The target surface covered by this 92-residue minibinder has a strand at its center and helices on either side, and it mixes exposed hydrophobic side chains with charged ones. It belongs to an AB hydrolase-1 domain-containing protein from Pseudomonadales.

Target sequence: MRPSEWQSRGKTRTINGFRIFTMDEGEPGQETILLIHGFPTASWDWHKIWPALRQAHRVVAMDMLGFGFSEKPASHRYSIHQQADIVEGVVRQLGLDRFHVLAHDYGDTVAQELLARQKLELPLAWFGELPGIGHYPQVEAPDNVARSYLSFLEKVSG

Starting binder: QEPVERLRFRLADVDDVDDDVDNPVLARAIRFVKNLAAILRARGADLEADDVEIDVIDPEEGEVVIRLNGRPIHIFFFPGGLAIATDWPARR

Here is the predicted structure of the unmutated complex.
Amino acid sequence: MRPSEWQSRGKTRTINGFRIFTMDEGEPGQETILLIHGFPTASWDWHKIWPALRQAHRVVAMDMLGFGFSEKPASHRYSIHQQADIVEGVVRQLGLDRFHVLAHDYGDTVAQELLARQKLELPLAWFGELPGIGHYPQVEAPDNVARSYLSFLEKVSG
Amino acid sequence: QEPVERLRFRLADVDDVDDDVDNPVLARAIRFVKNLAAILRARGADLEADDVEIDVIDPEEGEVVIRLNGRPIHIFFFPGGLAIATDWPARR
């Protein structure tokens, strides 16, 4: 598959005033998996495992601000808070209320920010940079990730 | 369903919890909670009233349940990433 074919299957949405590329494929009633990509890549990282995940799940991903097919503001400072705001904006716009998260690398930190917000019950519109946040970026072998995650899905799916 | 290993502590005390343990999945779960606590503290949260329970379910699969005040976060740790199965988002 080419990146241009990936792009044609997705949709660019306005999220918090930014143009955000999203992938959303599934049937009504399927359980949803939200995929959060790592640094410095994009939702394209998921293309090899996407067919396997789609067999039984609605699969949702996005290109975070500054990555992939999403808007790349020229002098913008990206923060974990802003990326979490983008993810929440996508979740809200798509009407997702229950979902699993598969996160990789930098996406792990975004997922942890979202969990912290859940505990604090912070308003969606709260924006701020949080200094000192960091997991070091890693490149994950896609076949190893797919195998591990498919094993997980088999265990949690009835 | 009984965990292979269980650890309980106050979230406010997480920096006192030793993550140099033999079970690498437990170690990773402790570090996850340490990072979560750091995020919460940076936002001014008071952690004194919060309980944490880490249940290692399947160390070979990286499967844990982390309960924050009884609310479960079901996590699978794998190299370079994680999967979370939780009732999300719970925000208003």
């Amino acid at each position: 598959m080419r990146p241009s074919e990936w792009q044609s299957r997705g949709k660019t949405r306005t999220i918090n005033g930014f143009r955000i590329f999203t992938m959303d494929e599934g049937e009504p009633g399927q359980e949803t998996i939200l995929l959060i990509h790592g640094f410095p890549t994009a939702s394209w990282d998921w293309h090899k495992i996407w067919p396997a995940l789609r067999q039984a799940h609605r699969v949702v991903a996005m290109d975070m601000l500054g990555f992939g097919f999403s808007e790349k503001p020229a002098s913008h400072r990206y923060s974990i808070h802003q990326q979490a705001d983008i993810v929440e904006g996508v979740v809200r716009q798509l009407g997702l209320d229950r979902f699993h998260v598969l996160a990789h690398d930098y996406g792990d930190t975004v997922a942890q920010e979202l969990l912290a917000r859940q505990k604090l019950e912070l308003p969606l519109a709260w924006f701020g940079e949080l200094p000192g946040i960091g997991h070091y970026p890693q490149v994950e072998a896609p076949d190893n990730v797919a195998r591990s995650y498919l094993s997980f899905l088999e265990k949690v799916s009835g | 369903q009984e965990p292979v290993e269980r650890l309980r502590f106050r979230l406010a005390d997480v920096d006192d919890v030793d993550d140099d343990v033999d079970n690498p999945v437990l170690a990773r779960a402790i570090r996850f909670v340490k990072n979560l606590a750091a995020i919460l503290r940076a936002r001014g949260a008071d952690l004194e009233a919060d309980d944490v329970e880490i249940d290692v379910i399947d160390p070979e699969e990286g499967e844990v349940v982390i309960r924050l005040n009884g609310r479960p976060i079901h996590i699978f740790f794998f190299p370079g990433g994680l999967a979370i199965a939780t009732d999300w988002p719970a925000r208003r």

In the starting design, binder strand 5 pairs its backbone with target Val101 and Ala103. Binder helix 2 lies across target Gln112, Leu115 and Ala116, while strand 4 reaches target Ser148 and Phe152. All structures and effects on binding described here are computed estimates, with no experimental test. Each trial edits the best design so far, called the template.

## Trial 1: Ile73Phe

Ile73Phe likely makes the binder looser than the template. The isoleucine, in strand 4, rests against target Leu115. With phenylalanine, the complex cannot be modeled reliably, so the new contacts are unknown. The ring may be too bulky for this space. The template keeps Ile73.

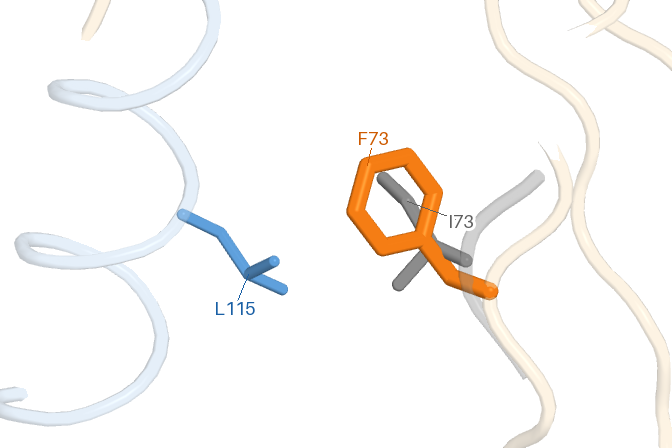
Ile73Phe beside target Leu115, with the old side chain in gray, the new one in orange and the target in blue. Dashes in these pictures mark polar contacts in a single prediction; the text goes by what most predictions agree on, which may be fewer bonds.

## Trial 2: Ala49Glu/Ile57Met/Phe76Gln/Ala85Thr

Set against the template, the Ala49Glu/Ile57Met/Phe76Gln/Ala85Thr variant is predicted to bind far more strongly. In strand 4, Gln76 retains the phenylalanine's contact with target Phe152 and adds a hydrogen bond to Ser148. In strand 5, Thr85 touches target His100 as alanine did, but also hydrogen-bonds to it. Loop residue Glu49 newly reaches target Leu124, while position 57, in strand 2, has no lasting contact before or after.

The binder also repositions, bringing its Glu61, Glu63 and His74 against target Ser148, Phe152 and Val156, respectively. Adding hydrogen bonds while preserving packing plausibly helps, although no single edit can be credited. All four enter the template.

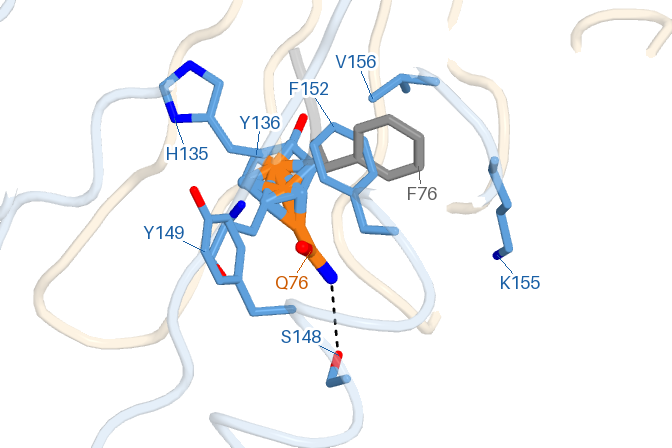
Phe76Gln with nearby target residues, including Ser148, Tyr149 and Phe152.

## Trial 3: Glu63Phe

There is reason to expect that Glu63Phe strengthens binding. The glutamate, in strand 3, lies against target Phe152 and Lys155 and forms a salt bridge with the lysine. Phenylalanine contacts only Phe152. An exposed salt bridge competes with water and is often worth little, so pairing aromatic rings may be the better use of this position. Phe63 joins the template.

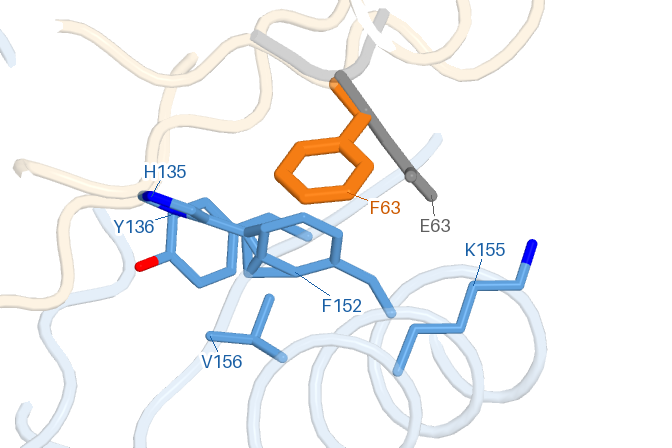
Glu63Phe near target Phe152, Lys155 and Val156.

## Trial 4: Glu49Asp

The binder bearing Glu49Asp is predicted to fall far short of the template. The loop glutamate only grazes target Leu124, and the shorter aspartate has no consistent partner. The binder shifts, gaining a salt bridge from its Asp58 to target Lys155 but pulling Arg71 off target Phe127 and Trp88 off target Lys119 and Leu122. So faint an original contact hardly explains this large effect. Glu49 stays.

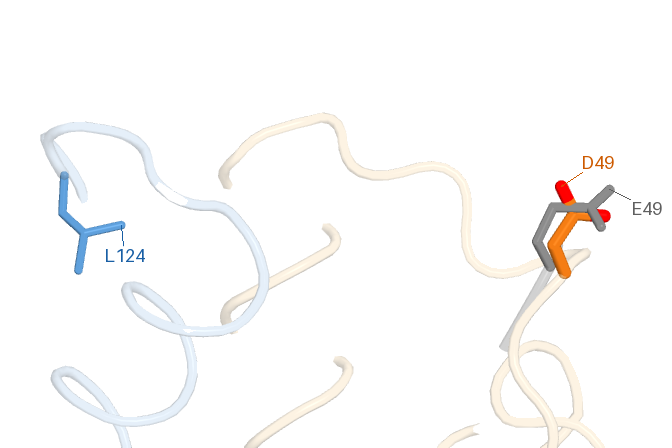
Glu49Asp beside target Leu124.

## Trial 5: Leu68Phe

Leu68Phe probably loosens binding relative to the template. Either side chain, projecting from strand 3, packs against target Lys119. Elsewhere, binder Phe78 gains target Ser148 and Tyr149, but Leu82 loses its backbone hydrogen bond to target Asp108 and Ile84 leaves target Ala111. The larger ring may disturb the seating of strand 5 indirectly. Leu68 is retained.

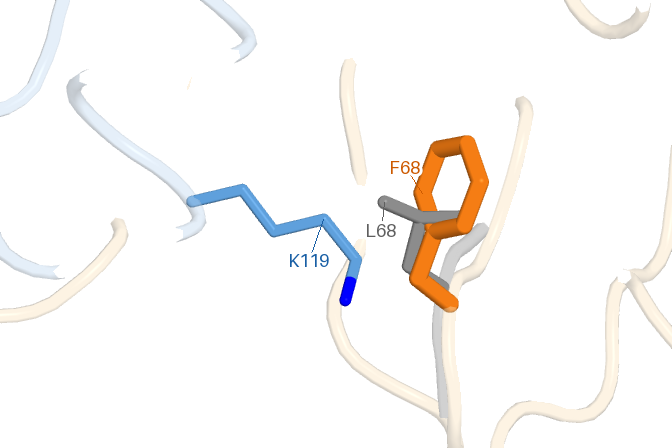
Leu68Phe next to target Lys119.

## Trial 6: Phe78Tyr/Leu82Lys/Asp87Ala/Arg92Met

Compared with the template, Phe78Tyr/Leu82Lys/Asp87Ala/Arg92Met shows greatly inferior predicted binding. In strand 5, Leu82 pairs its backbone with target Ala103 and both packs against and hydrogen-bonds to Asp108. Lys82 keeps none of this in the displaced binder. Tyr78, in strand 4, trades target Leu102 for Pro137, Val145 and Ser148, while loop positions 87 and 92 lose only marginal contacts. Disrupted strand pairing is a plausible cause, though the edits cannot be separated. None is kept.

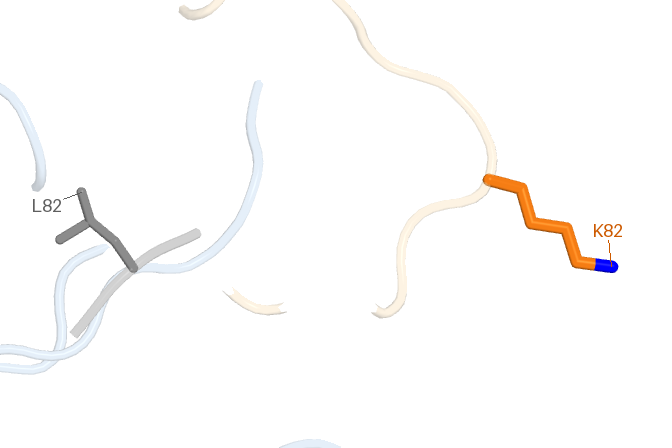
Leu82Lys, with the old binder overlaid on the new pose and no target residue near enough to draw.

## Trial 7: Ala90Leu

Ala90Leu is expected to weaken binding greatly. The alanine, in the binder's final loop, makes a backbone hydrogen bond with target Asp97 and nestles against Asp97 and Phe99. Leucine keeps only Phe99, and as the binder moves, its Leu36 leaves target Leu115. A small side chain probably lets the backbones approach closely. The template keeps Ala90.

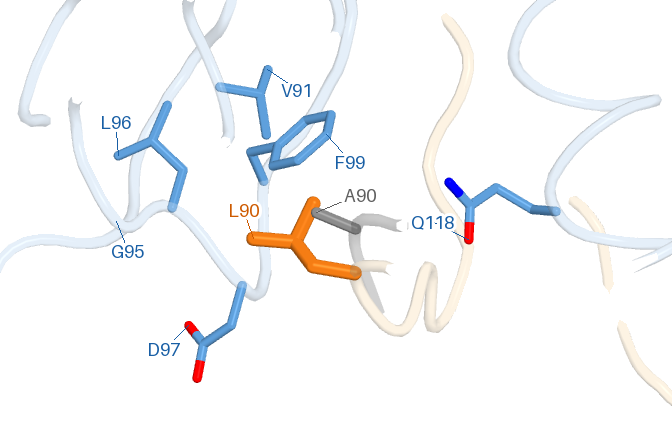
Ala90Leu among target residues including Leu96, Asp97 and Phe99.

## Trial 8: Ile84Phe

In the models, the binder carrying Ile84Phe underperforms the template. The isoleucine, in strand 5, pairs its backbone with target Val101 and packs against Ala111 and Leu115. Phenylalanine preserves these interactions and adds packing on Val101, but binder Leu36 loses target Leu115. The ring seems to gain its contact at a neighbor's expense. Ile84 remains.

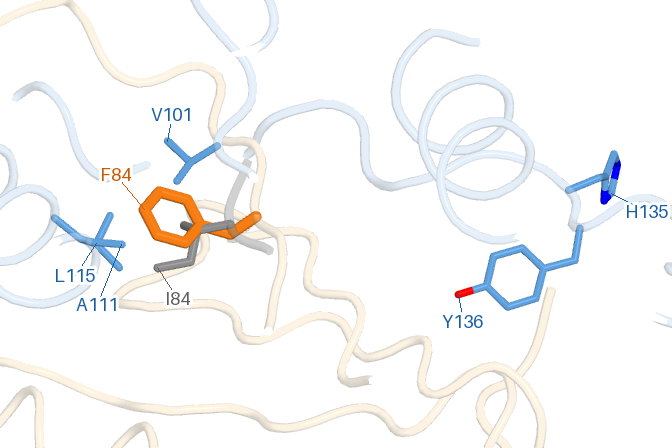
Ile84Phe near target Val101, Ala111 and Leu115.

## Trial 9: Asp50Glu/Arg71Asn/Leu82Lys/Ile84Val

Asp50Glu/Arg71Asn/Leu82Lys/Ile84Val likely yields a much looser binder than the template. Loop position 50 loses its salt bridge to target Lys119, and position 71, in strand 4, loses Phe127. Strand 5 no longer pairs with target Val101 and Ala103: in the altered pose, Lys82 merely brushes Leu130 and His135, and Val84 brushes Glu140. Both variants containing Leu82Lys lose pairing at that position, which casts suspicion on the lysine without isolating it. The template is unchanged.

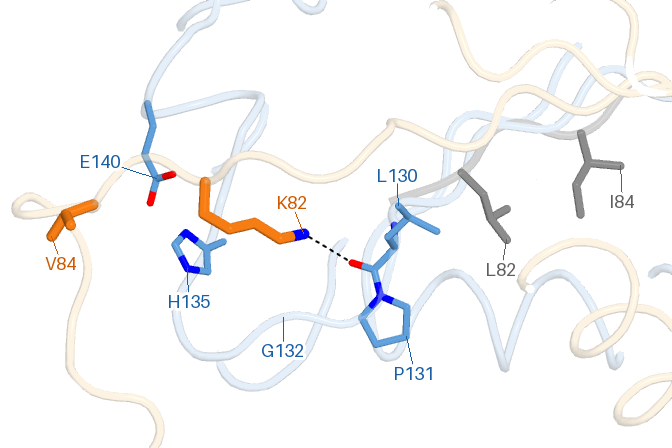
Leu82Lys and Ile84Val near target Leu130, His135 and Glu140, with the old binder overlaid on the new pose.

## Trial 10: Asp87Asn

The Asp87Asn variant is computed to bind far less well than the template. The loop aspartate makes only slight contact with target Arg98. Asparagine hydrogen-bonds to that arginine and, through its backbone, to Gln118. However, the binder shifts, separating its Ile39, Arg71 and Trp88 from target Glu113, Phe127 and Leu122, respectively. The new bonds apparently fail to repay the lost packing, and removing a negative charge near Arg98 may also matter. Asp87 stays.

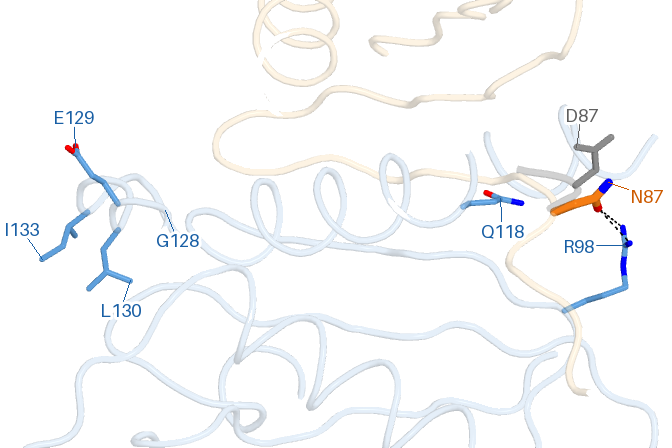
Asp87Asn with target residues including Arg98 and Gln118.

## Trial 11: Ile84Leu

There is reason to expect much weaker binding with Ile84Leu. Leucine maintains the backbone bond to target Val101 and packs against it, but gives up the isoleucine's hold on Ala111 and Leu115. The binder moves, and its Arg71 and Trp88 lose packing too. Since phenylalanine also falls short here, the site appears to select for isoleucine's shape as well as its hydrophobicity. The edit is dropped.

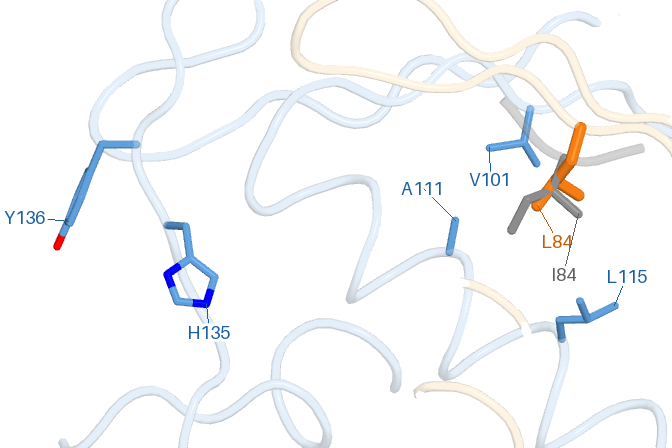
Ile84Leu beside target Val101, Ala111 and Leu115.

## Trial 12: Phe32Trp/Leu36Met/Ile39Val/Glu61Lys

The binder bearing Phe32Trp/Leu36Met/Ile39Val/Glu61Lys is predicted to underperform the template badly. In helix 2, Trp32 and Met36 retain their predecessors' contacts, adding a backbone hydrogen bond and packing, respectively, with target Gln112. The smaller Val39 loses Gln112 and scarcely reaches Glu113 and Ala116. Loop residue Lys61 gives up the glutamate's hydrogen bond to target Ser148 and sits near the like-charged Lys155. Poorer packing and repulsion could both contribute as the binder shifts. None of these edits is adopted.

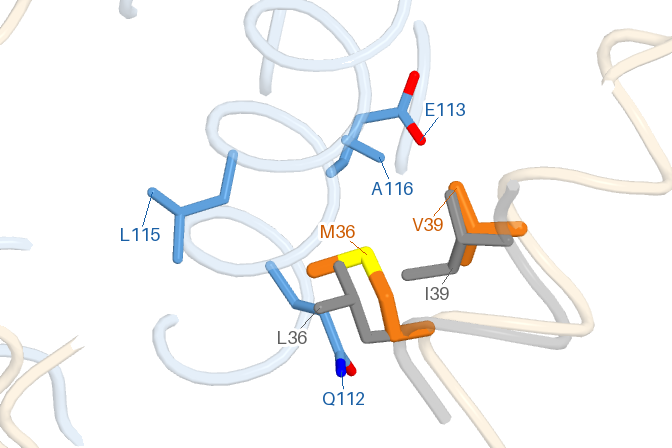
Leu36Met and Ile39Val facing target Gln112, Glu113, Leu115 and Ala116.

## Trial 13: Phe63Met/Arg71Phe/Gly81Ile/Asp87Tyr

Phe63Met/Arg71Phe/Gly81Ile/Asp87Tyr likely makes the binder far looser. Met63 keeps target Phe152 and adds Lys155, whereas Phe71 loses Phe127. Tyr87 settles against target Arg98 and bonds through its backbone to Gln118. In strand 5, Gly81 lies lightly against target Ala103, His104, Asp105 and Asp108, but isoleucine packs on Leu102 instead. The binder shifts, and its Phe78 loses Leu102 while Gly80 loses a hydrogen bond to His104. Crowding at position 81 is one possible cause among several. The template stands.

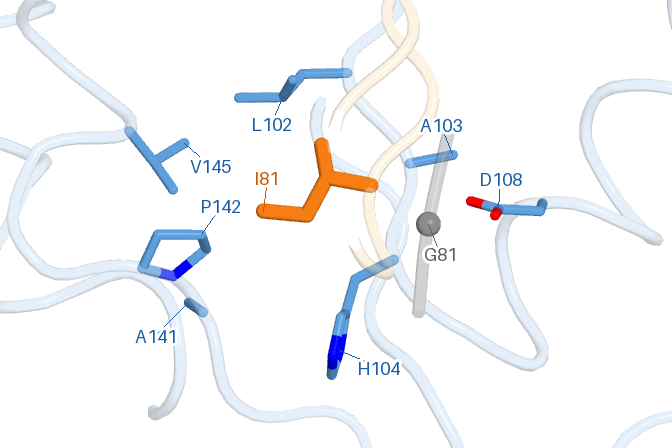
Gly81Ile near target Leu102, Ala103, His104 and Asp108.

## Trial 14: Arg92Ala

Measured against the template in the models, Arg92Ala is far inferior in predicted binding. The binder's terminal arginine has only a glancing contact with the target's own Arg92, to which alanine forms a backbone hydrogen bond. The binder slides, and its Asn35, Ile39 and Arg71 lose interactions with target Gln112, Glu113 and Phe127, respectively. The local contacts do not explain the change. The arginine is kept.

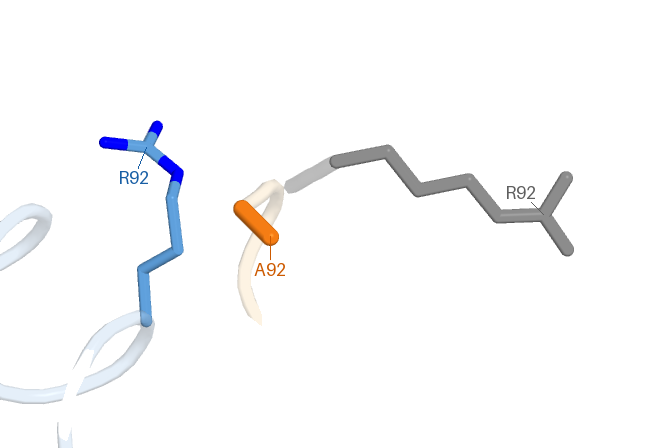
The binder's Arg92Ala edit beside the target's Arg92.

## Trial 15: Trp88Gln

Trp88Gln is expected to make binding much weaker. The loop tryptophan spans target Leu115, Gln118, Lys119, Leu122 and Phe127, whereas glutamine touches only Gln118. The binder moves, and its Arg71, Ile84 and Pro89 also lose packing. The broad indole ring probably anchors this largely hydrophobic patch in a way a smaller, polar side chain cannot. Trp88 remains.

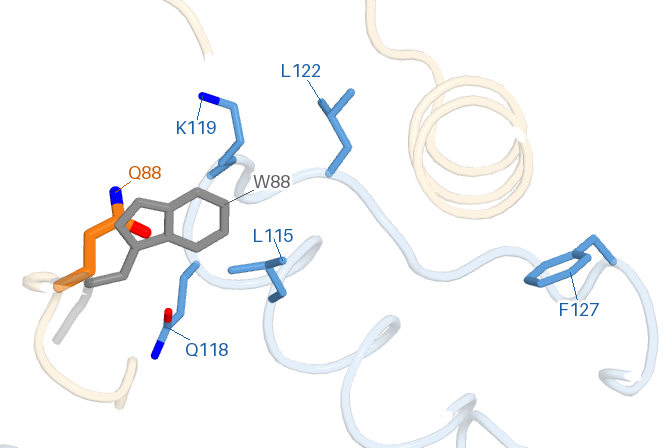
Trp88Gln with target Leu115, Gln118, Lys119, Leu122 and Phe127.

## Trial 16: Pro89Glu

With Pro89Glu, the binder is predicted to perform far below the template. The loop proline lies against target Leu122 and Trp126. Glutamate keeps the backbone hydrogen bond to Gln118 but loses this packing and approaches the negative Glu121. In the new pose, binder Arg43 gains target Leu124 and Trp126, while Leu40 and Asp50 lose Lys119. Repulsion and a more flexible loop may both be responsible. Pro89 stays.

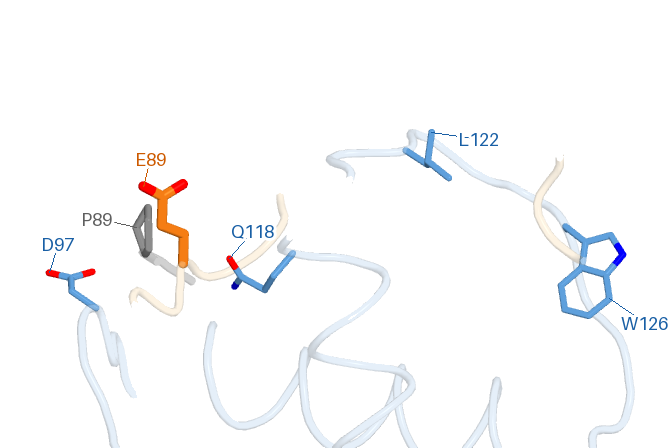
Pro89Glu near target Gln118, Leu122 and Trp126.

## Trial 17: Ala83Tyr

Ala83Tyr probably loosens binding considerably. The alanine, in strand 5, fits against target Leu102 and Tyr149. Tyrosine keeps both, adds Phe152 and hydrogen-bonds to the backbone of Val145. Yet the binder is displaced, separating its Glu61, Arg71 and Ile84 from target Ser148, Phe127 and Ala111, respectively. The large side chain may act as a wedge. The template keeps Ala83.

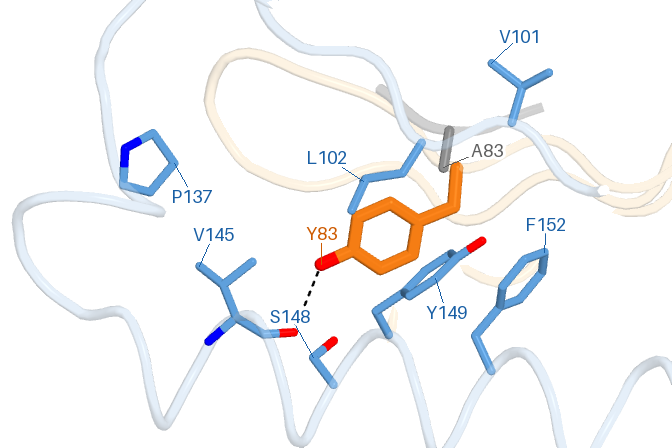
Ala83Tyr among target residues including Leu102, Val145, Tyr149 and Phe152.

## Trial 18: Ile75Arg

Compared with the template, Ile75Arg has far poorer predicted binding. The isoleucine, in strand 4, only skims target Phe152, and the arginine variant gives no dependable model of the complex. A long, charged side chain might disturb the binder's own packing, but the contacts cannot settle this. The edit is discarded.

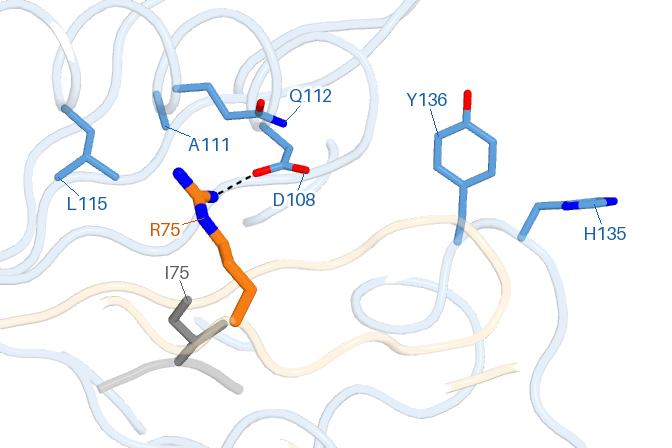
Ile75Arg with target residues including Asp108, Ala111, Gln112 and Leu115.

## What the target wants from a binder

The best design is the template from trial 3, carrying Ala49Glu/Ile57Met/Glu63Phe/Phe76Gln/Ala85Thr. It is predicted to bind far better than the starting design, and its interface is modeled with confidence.

Final binder: QEPVERLRFRLADVDDVDDDVDNPVLARAIRFVKNLAAILRARGADLEEDDVEIDVMDPEEGFVVIRLNGRPIHIQFFPGGLAITTDWPARR

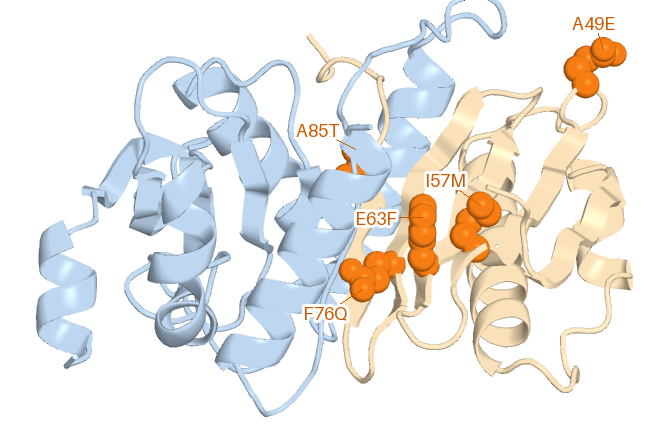
The final complex, with the target in pale blue, the binder in pale orange and side chains that differ from the start as orange spheres.

The predictions favor a binder strand paired with target Val101 and Ala103, with a small alanine at binder position 83 and isoleucine at 84. Around target Leu115, they favor closely fitted hydrophobic residues: Ile73, the large ring of Trp88, and the helix face bearing Phe32 and Leu36. Pro89 and Ala90 suit the final loop's close approach to the target.

Target Phe152 appears to prefer an aromatic partner to glutamate at binder position 63. Gln76 and Thr85 supply hydrogen bonds to target Ser148 and His100, although their benefit is seen only as part of a group. Binder Glu49, Asp87 and Arg92 are also best retained, despite their faint contacts.

The models discourage extra bulk at binder positions 68, 73, 83, 84 and 90, arginine at 75, glutamate at 89 and, less certainly, lysine at 82. Above all, they disfavor gaining a local contact at the cost of the established packing, such as that of binder Arg71 and Trp88 against target Phe127 and Leu122.